# Fitting a nanobody to a putative nitroreductase

How do you grip a surface where oily rings lie right beside charges? Our target, a putative NAD(P)H nitroreductase from Bacteroidota, presents phenylalanines and prolines among lysines, arginines and stretches of loop. A binder has to cover the nonpolar parts without leaving polar groups stranded away from water.

The target sequence is: MNIDEIIKNRRATPPRFLLNEKVDKDKISRMLENANWAPTHKETEPWRFIVSQEEKKDELAQDVFSYLQEKSNSGEEVNMQKAVKFRDNLSRVPVAIAIIMQRDEAKRIPEWEEVAAVSMAVQNMWLTATEMEMGAFWASPPFLPLLHNILGLKPGQKLLGFFFVGNISVDFPSPGRGPVEEKVEWR

The starting nanobody is: QVQLVETGGGLVQPGGSLKLSCAASGSIGRDTLLGWYRQAPGKQRELVATMSGDTGTYSEDSVKGRFTISRDNAKNTVYLQMNSLKPEDTAVYYCNAFDLGMSMDDYWGQGTQVTVSS

Predicted structure:
Amino acid sequence: MNIDEIIKNRRATPPRFLLNEKVDKDKISRMLENANWAPTHKETEPWRFIVSQEEKKDELAQDVFSYLQEKSNSGEEVNMQKAVKFRDNLSRVPVAIAIIMQRDEAKRIPEWEEVAAVSMAVQNMWLTATEMEMGAFWASPPFLPLLHNILGLKPGQKLLGFFFVGNISVDFPSPGRGPVEEKVEWR
Amino acid sequence: QVQLVETGGGLVQPGGSLKLSCAASGSIGRDTLLGWYRQAPGKQRELVATMSGDTGTYSEDSVKGRFTISRDNAKNTVYLQMNSLKPEDTAVYYCNAFDLGMSMDDYWGQGTQVTVSS
């Protein structure tokens, strides 16, 4: 596939269509290497990733759910229907990559630029997965802020979601886009 | 929040046709993956056909050429046209909507029975 085809073929793949089979570590490493080539300001390189697979991923799914249940029981507002779905999806997918933004300690640039840089890193990873004929889904449930401690996040880190990735059982057609001309003004 | 209601199931002879309808009570836009699944007694629920956006469709090999998924945006409804029905198509048919956004919202109908028998 050429670059245009990869970009147009990239899409969200529902987690239930990611095959629960081992993904070669070389493929995961290639996605992470390409993520590391995202643009960055003042060399902050704010992207951090935690890769969970196999037994450790299944343990994470149970630990996250148990923690959210505990928070809900203690009176915090947690959408437990979404928590159940997240646990089930996390258990089902072959690879889950926590997407973490590391805020620059000296705050040399605005935070939105660091979130943007992490998002560009994830897009590179997604394009790489698409080129390797894999599917992926960036999950961002509303309870992400509660998961800081379970993931062992450091001060200044934010969890932006999970990248679920694997081989696909169904090759869905991509959803379209509105005309680009409506979003461009030439001067 | 989306609620899905299937209609159009029933008893039909082999070789016959049925058209299933799935009415949605909420917004189903381009960012929604629509699908039909079926579950025969004692078997796992399996994908039959799915569509993304207005024109992209997929059908499983076992029904390809016989079943067609489509949508009517004005009626907020998705259809499954089932032709050349066989006894092995006997199952409960479920409508599904999946939000392709980051929320992972997933909605299922209650199902409609299709029975293909002489």

Every structure and outcome here is a model's prediction, plausible but untested by experiment. Residues are numbered sequentially along each chain, without an antibody numbering scheme. Each step edits the nanobody, working from the running best, which at first is the starting design.

## CDR3 and the target's prolines and charges

We begin with Thr57Ile+Phe98His. The binder's Thr57, in CDR2, grazes target Pro173, while Phe98, in CDR3, rests against target Pro14, Pro15 and Phe137. Predicted binding is reduced. Ile57 spreads over target Val170, Phe172 and Pro173, but His98 trades Pro15 and Phe137 for Arg16. A polar ring may suit that nonpolar patch poorly, though either edit could be responsible.

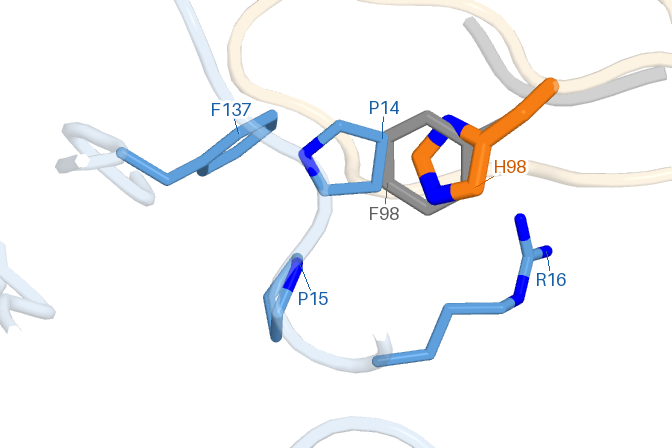
Phe98His beside target Pro14, Pro15, Arg16 and Phe137, with the old side chain in gray, the new one in orange and the target in blue. In every panel, a dashed line is a polar contact in that particular model; the text counts only contacts that most of the models share.

Now take Asp106Trp. This CDR3 aspartate forms a salt bridge with target Arg16 and a backbone hydrogen bond to target Lys85. The predicted effect is strongly negative. The model cannot place the binder with confidence, so there are no new contacts to read. Presumably a bulky, neutral ring is a poor substitute for a carboxylate between two positive residues.

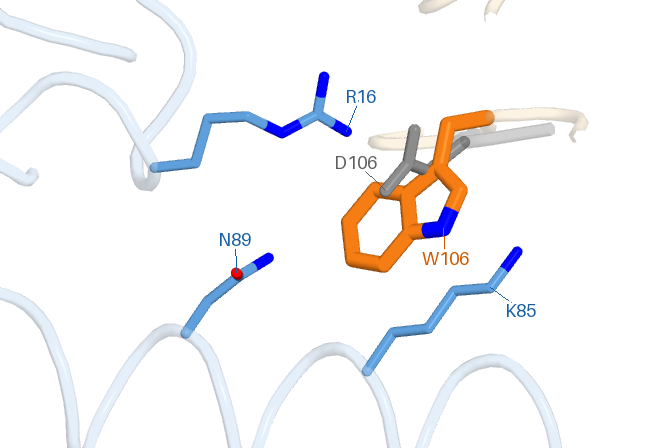
Asp106Trp with target Arg16, Lys85 and Asn89.

Met104Gly+Asp106Glu changes that same aspartate along with a CDR3 methionine that lies among target Phe86, Asn89, Phe137, Ala139 and Phe164. The pair scores below the running best. Glu106 makes salt bridges to both target Arg16 and Lys85, while Gly104 only skims Lys85 and Phe137. With the charge preserved, the vacated hydrophobic pocket is the likelier cause.

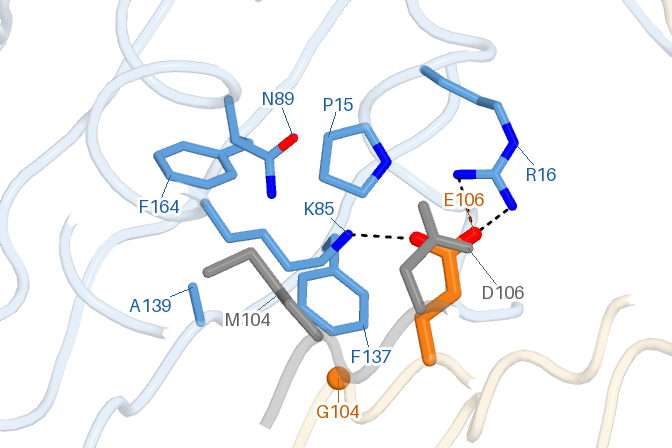
Met104Gly+Asp106Glu among target Arg16, Lys85, Phe137, Ala139 and Phe164.

Next door, Ser103Thr alters a residue in faint contact with target Lys82. Predicted binding is essentially unchanged, and we keep serine. Threonine brushes target Lys82 and Ser140, and the binder's Phe98 slips off target Pro15. The added methyl group seems to find little to cover.

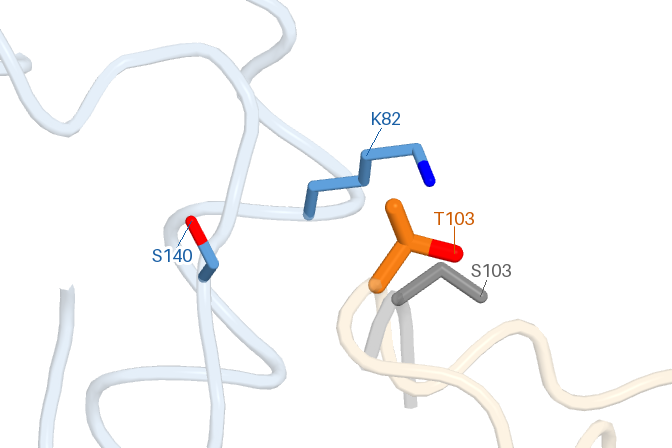
Ser103Thr near target Lys82 and Ser140.

Consider Phe98Met+Leu100Phe, which moves the aromatic ring along CDR3. Phe98 covers target Pro14, Pro15 and Phe137, and Leu100 meets target Ala12 and Pro14. Predicted binding is greatly reduced. Met98 holds only Pro14, and Phe100 reaches no new partner. A ring at 100 apparently cannot make up for one removed from 98, although the edits are not tested apart.

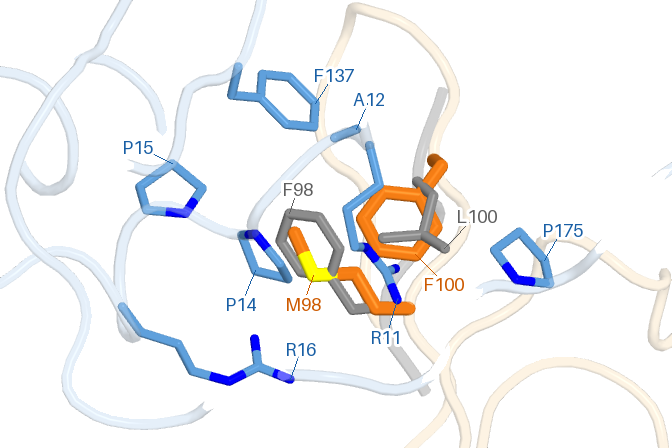
Phe98Met+Leu100Phe against target Ala12, Pro14, Pro15 and Phe137.

## CDR2 along the target's Val170 stretch

Tyr58Arg replaces a CDR2 ring that leans on target Val170. The design scores about level with the running best, so tyrosine stays. Arginine still lies against Val170 and adds a hydrogen bond to the backbone of target Asp171, while the binder's Arg30 loses target Gly176. Its long carbon chain can probably do the ring's packing job.

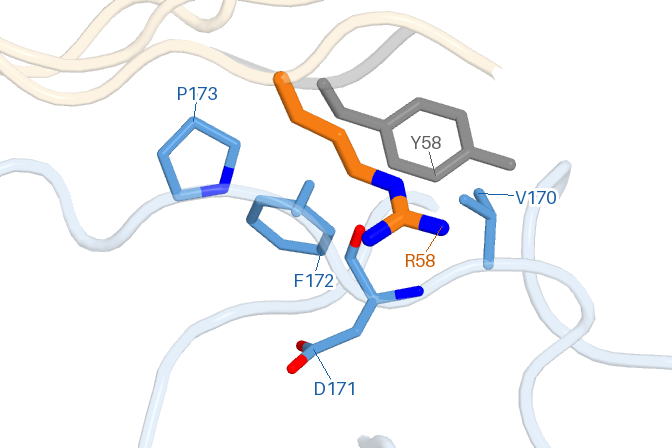
Tyr58Arg beside target Val170, Asp171, Phe172 and Pro173.

Just before it, Gly56Val+Thr57Val changes two residues that only graze target Pro173. The predicted effect is roughly neutral, and neither edit is kept. Val57 settles on target Phe172, and Val56 finds no lasting partner. Gains elsewhere may be offset by losses, including the hydrogen bond from the binder's Asn96 to target Arg16.

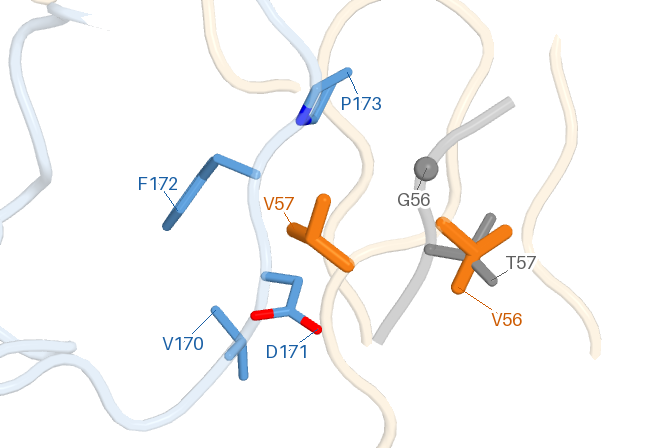
Gly56Val+Thr57Val near target Val170, Phe172 and Pro173, with the old binder superimposed on the new pose.

## The patch around target Pro14

With Phe98Tyr+Leu100Lys, we return to the ring on target Pro14, Pro15 and Phe137, and the leucine on target Ala12 and Pro14. The predicted effect is negative. Tyr98 exchanges Pro15 for target Arg16, and Lys100 keeps the leucine's partners. Both edits bring polar groups toward a nonpolar surface, which may cost more in lost hydration than it returns.

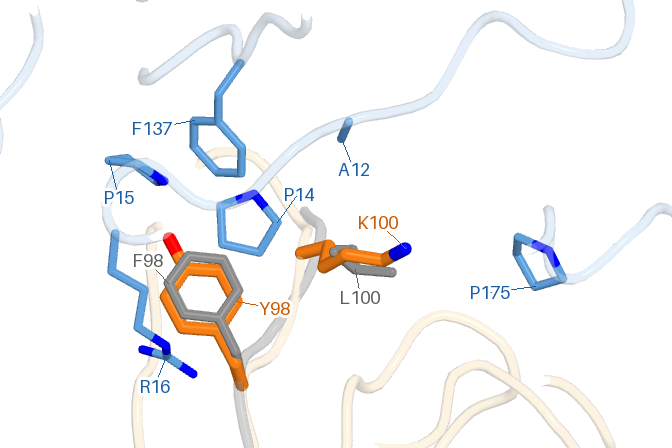
Phe98Tyr+Leu100Lys with target Ala12, Pro14, Pro15, Arg16 and Phe137.

What about Phe98Trp alone, a larger ring facing those two target prolines and Phe137? It scores far below the running best. Tryptophan touches the same residues, so the contacts do not explain the drop. The backbone hydrogen bond to target Lys85 passes from the binder's Asp106 to its Met104, hinting that CDR3 must adjust to the bulk.

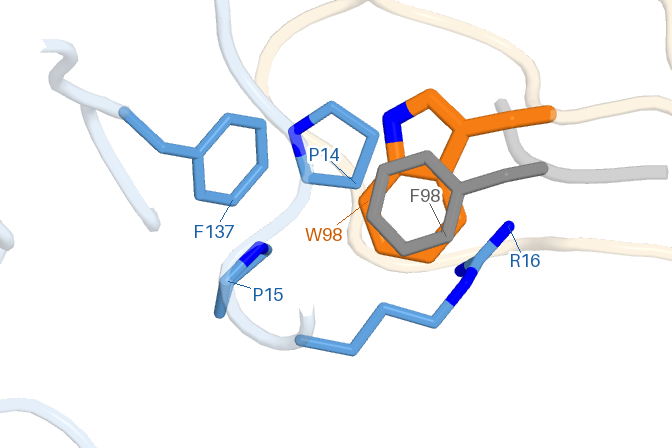
Phe98Trp against target Pro14, Pro15, Arg16 and Phe137.

## The target's Pro173 loop and the CDR3 contacts

Asp31Asn+Ser52Thr involves a CDR1 aspartate with no stable partner and a CDR2 serine that skims target Pro173, Ser174 and Pro175. Predicted binding is improved, and this pair becomes the running best. Thr52 nestles against target Phe172 and Pro175 and hydrogen-bonds to the Pro173 backbone, while Asn31 brushes Pro175. Threonine's combination of methyl and hydroxyl plausibly suits this loop, but removing the aspartate's charge could also help.

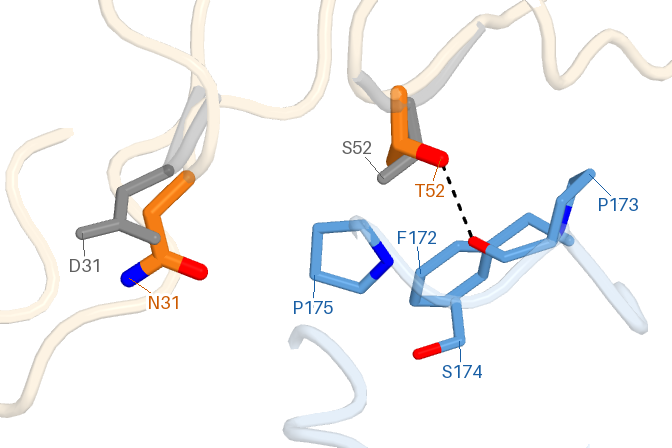
Asp31Asn+Ser52Thr beside target Phe172, Pro173, Ser174 and Pro175.

Met102Gln+Met104Tyr replaces both CDR3 methionines. Met102 lies against target Trp138 and Ser140, pairing backbone to backbone with the serine, and Met104 now contacts target Phe86, Phe137 and Ala139. The predicted effect is large and negative. Gln102 makes only glancing contact and lacks the backbone bond, and Tyr104 loses Phe86. Added polarity at either position, or the rigid ring at 104, could be unseating the loop.

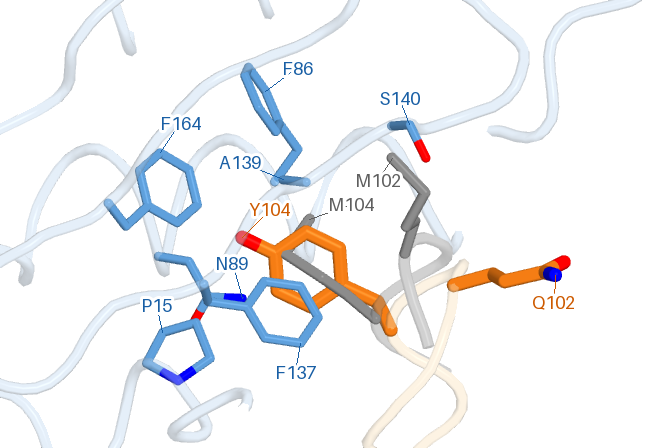
Met102Gln+Met104Tyr among target Phe86, Phe137, Ala139 and Ser140.

Thr52Met revisits the threonine that touches target Phe172 and Pro175 and bonds to the Pro173 backbone. It scores below the running best. Methionine stretches along the target from Phe172 to Pro175, but makes no hydrogen bond. A compact side chain with a hydroxyl seems to fit better here than a long, flexible one.

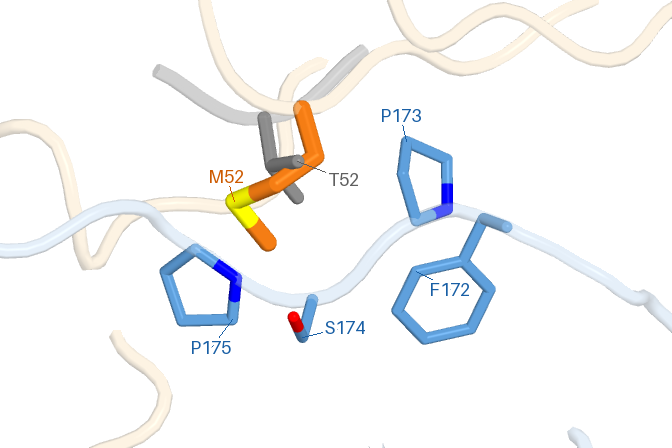
Thr52Met along target Phe172, Pro173, Ser174 and Pro175.

Asp99Val+Asp106Gln removes two CDR3 charges. Asp99 just reaches target Phe137, and Asp106 engages target Arg16 and Lys85. Predicted binding is sharply reduced. Val99 has no consistent contact, Gln106 only brushes Lys85, and the whole pose shifts. Target Arg16 loses its hydrogen bond with the binder's Tyr37 and pairs with the binder's Glu60. This suggests, as the tryptophan at 106 does, that a negative charge there helps position the nanobody.

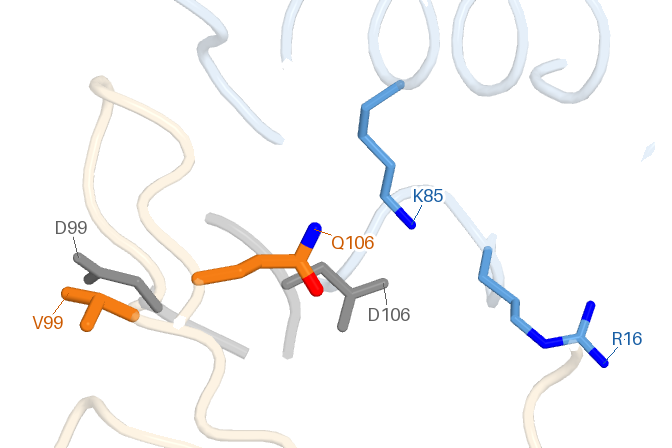
Asp99Val+Asp106Gln, shown with target Arg16 and Lys85.

## Around target Phe172 and Pro175

Asp54Trp changes a CDR2 residue that has no regular contact with the target. The predicted effect is positive, and we carry the edit forward. The indole lies across target Pro175, Gly176 and Arg177. The binder's Asn31 and Leu100 also settle onto Pro175, and Asn31 hydrogen-bonds to the Gly176 backbone. A broad ring is a natural cover for proline and glycine, and that appears to outweigh some losses, including Thr52's hydrogen bond.

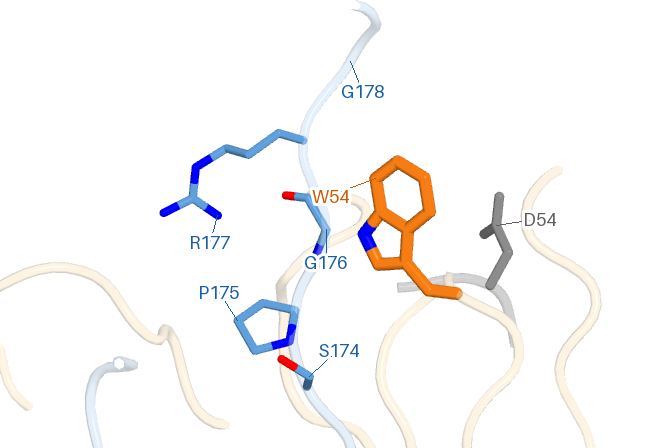
Asp54Trp beside target Ser174, Pro175, Gly176, Arg177 and Gly178.

Leu33Val+Tyr58Thr shortens two side chains. Leu33, in CDR1, now touches target Phe172 and Pro173, and Tyr58 touches target Val170 and Phe172. The result scores well below the running best, by a wide margin. Val33 contacts target Pro14 and Phe172, but Thr58 loses hold, and the binder's Asn31 and Tyr37 give up their hydrogen bonds. Since arginine is tolerated at 58, reach may matter there, though the valine could share the blame.

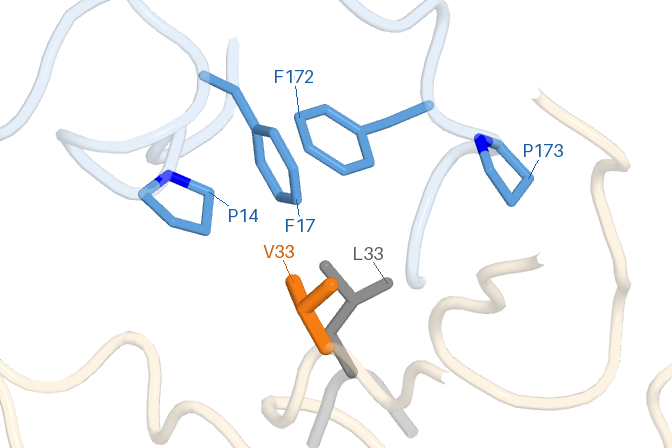
Leu33Val near target Pro14, Phe17, Phe172 and Pro173.

In Trp54Glu+Phe98Leu, the residues replaced are the indole on target Pro175, Gly176 and Arg177 and the phenyl ring on target Pro14, Pro15 and Phe137. Predicted binding is heavily reduced. Glu54 finds no stable partner, even in Arg177, and Leu98 retains only Pro14. Both probably contribute, since each uncovers surface that a flat ring covers in the running best.

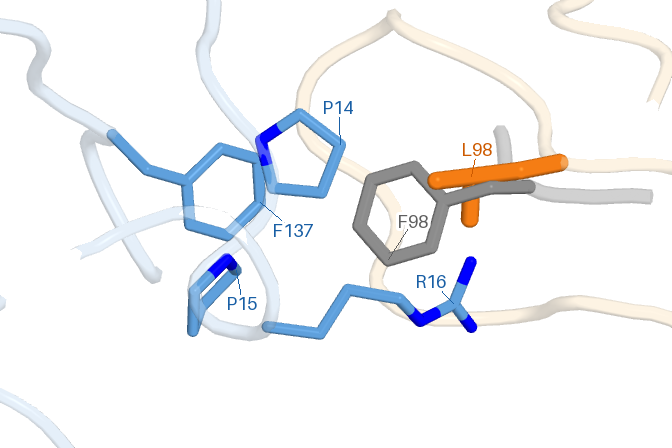
Phe98Leu with target Pro14, Pro15, Arg16 and Phe137.

## The pocket at target Phe137

Met104Ser changes only the methionine that sits among target Phe86, Phe137 and Ala139. The predicted effect is strongly negative. Serine keeps just Phe137, and the binder's Leu100 comes off target Pro175. This single edit is our clearest sign that a small polar side chain leaves the pocket underfilled.

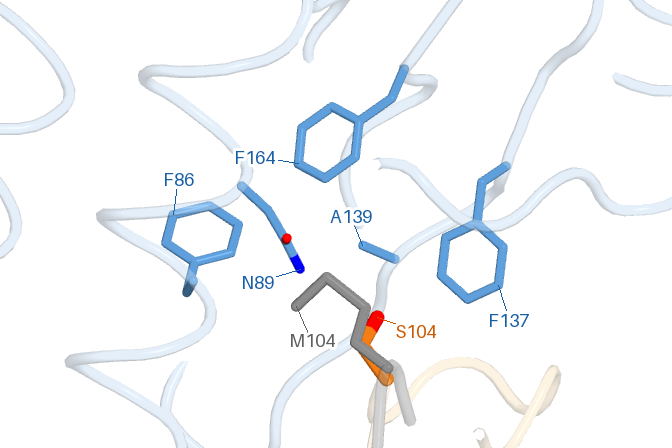
Met104Ser among target Phe86, Asn89, Phe137, Ala139 and Phe164.

Thr50Leu+Met104Leu alters that same pocket methionine together with a CDR2 threonine that skims target Phe172 and Pro173. The pair scores above the running best and takes its place. Leu50 sits against target Phe17 and Phe172, and Leu104 against target Pro15, Phe137, Ala139 and Phe164. The binder's Leu33 also regains target Pro14. Both leucines plausibly fill space between aromatic rings, and we cannot divide the credit.

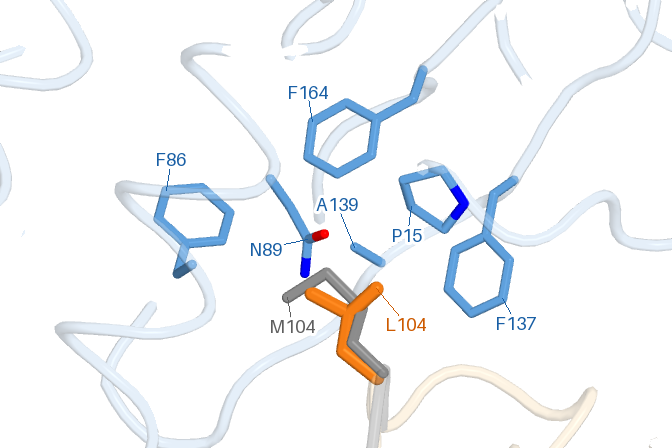
Met104Leu among target Pro15, Phe86, Phe137, Ala139 and Phe164.

## What this target asks of a binder

The best design overall carries Asp31Asn+Thr50Leu+Ser52Thr+Asp54Trp+Met104Leu. It scores far above the start, and its interface is predicted with confidence.

Its sequence is: QVQLVETGGGLVQPGGSLKLSCAASGSIGRNTLLGWYRQAPGKQRELVALMTGWTGTYSEDSVKGRFTISRDNAKNTVYLQMNSLKPEDTAVYYCNAFDLGMSLDDYWGQGTQVTVSS

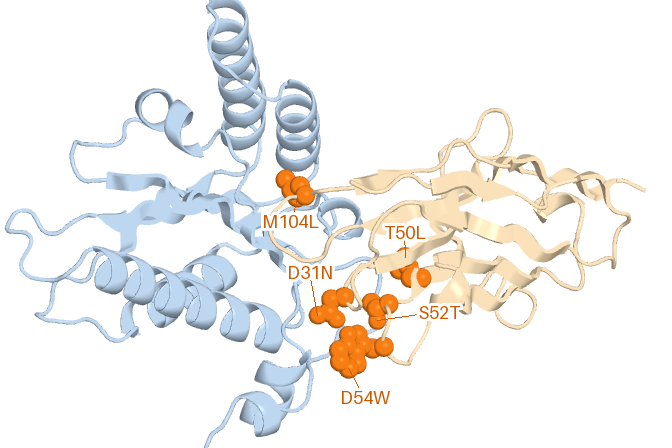
The whole final complex, with the target in pale blue, the binder in pale orange and the side chains that differ from the start as orange spheres.

The predictions favor a CDR3 with closely fitted nonpolar side chains. That means phenylalanine at 98 against target Pro14, Pro15 and Phe137, and leucine or methionine at 104 in the pocket by target Phe137 and Ala139. The binder's Leu100 and Met102 flank this core, although neither is tested alone.

They also favor a negative charge at 106, preferably aspartate, facing target Arg16. The binder's Tyr37 and Asn96 hydrogen-bond to that same arginine, and its Asp105 pairs with target Lys82.

Along the target's loop from Val170 to Arg177, the preferred binder has tryptophan at 54, leucines at 33 and 50, asparagine at 31, a compact threonine at 52 and a long side chain at 58. Of these, the tryptophan has the most direct support. Binder positions 56, 57 and 103 seem tolerant of the modest changes tried.

The predictions argue against shrinking the side chain at 104, neutralizing 106 or replacing Phe98, even with another aromatic residue. Added bulk looks most useful where it covers target surface that the binder has left open.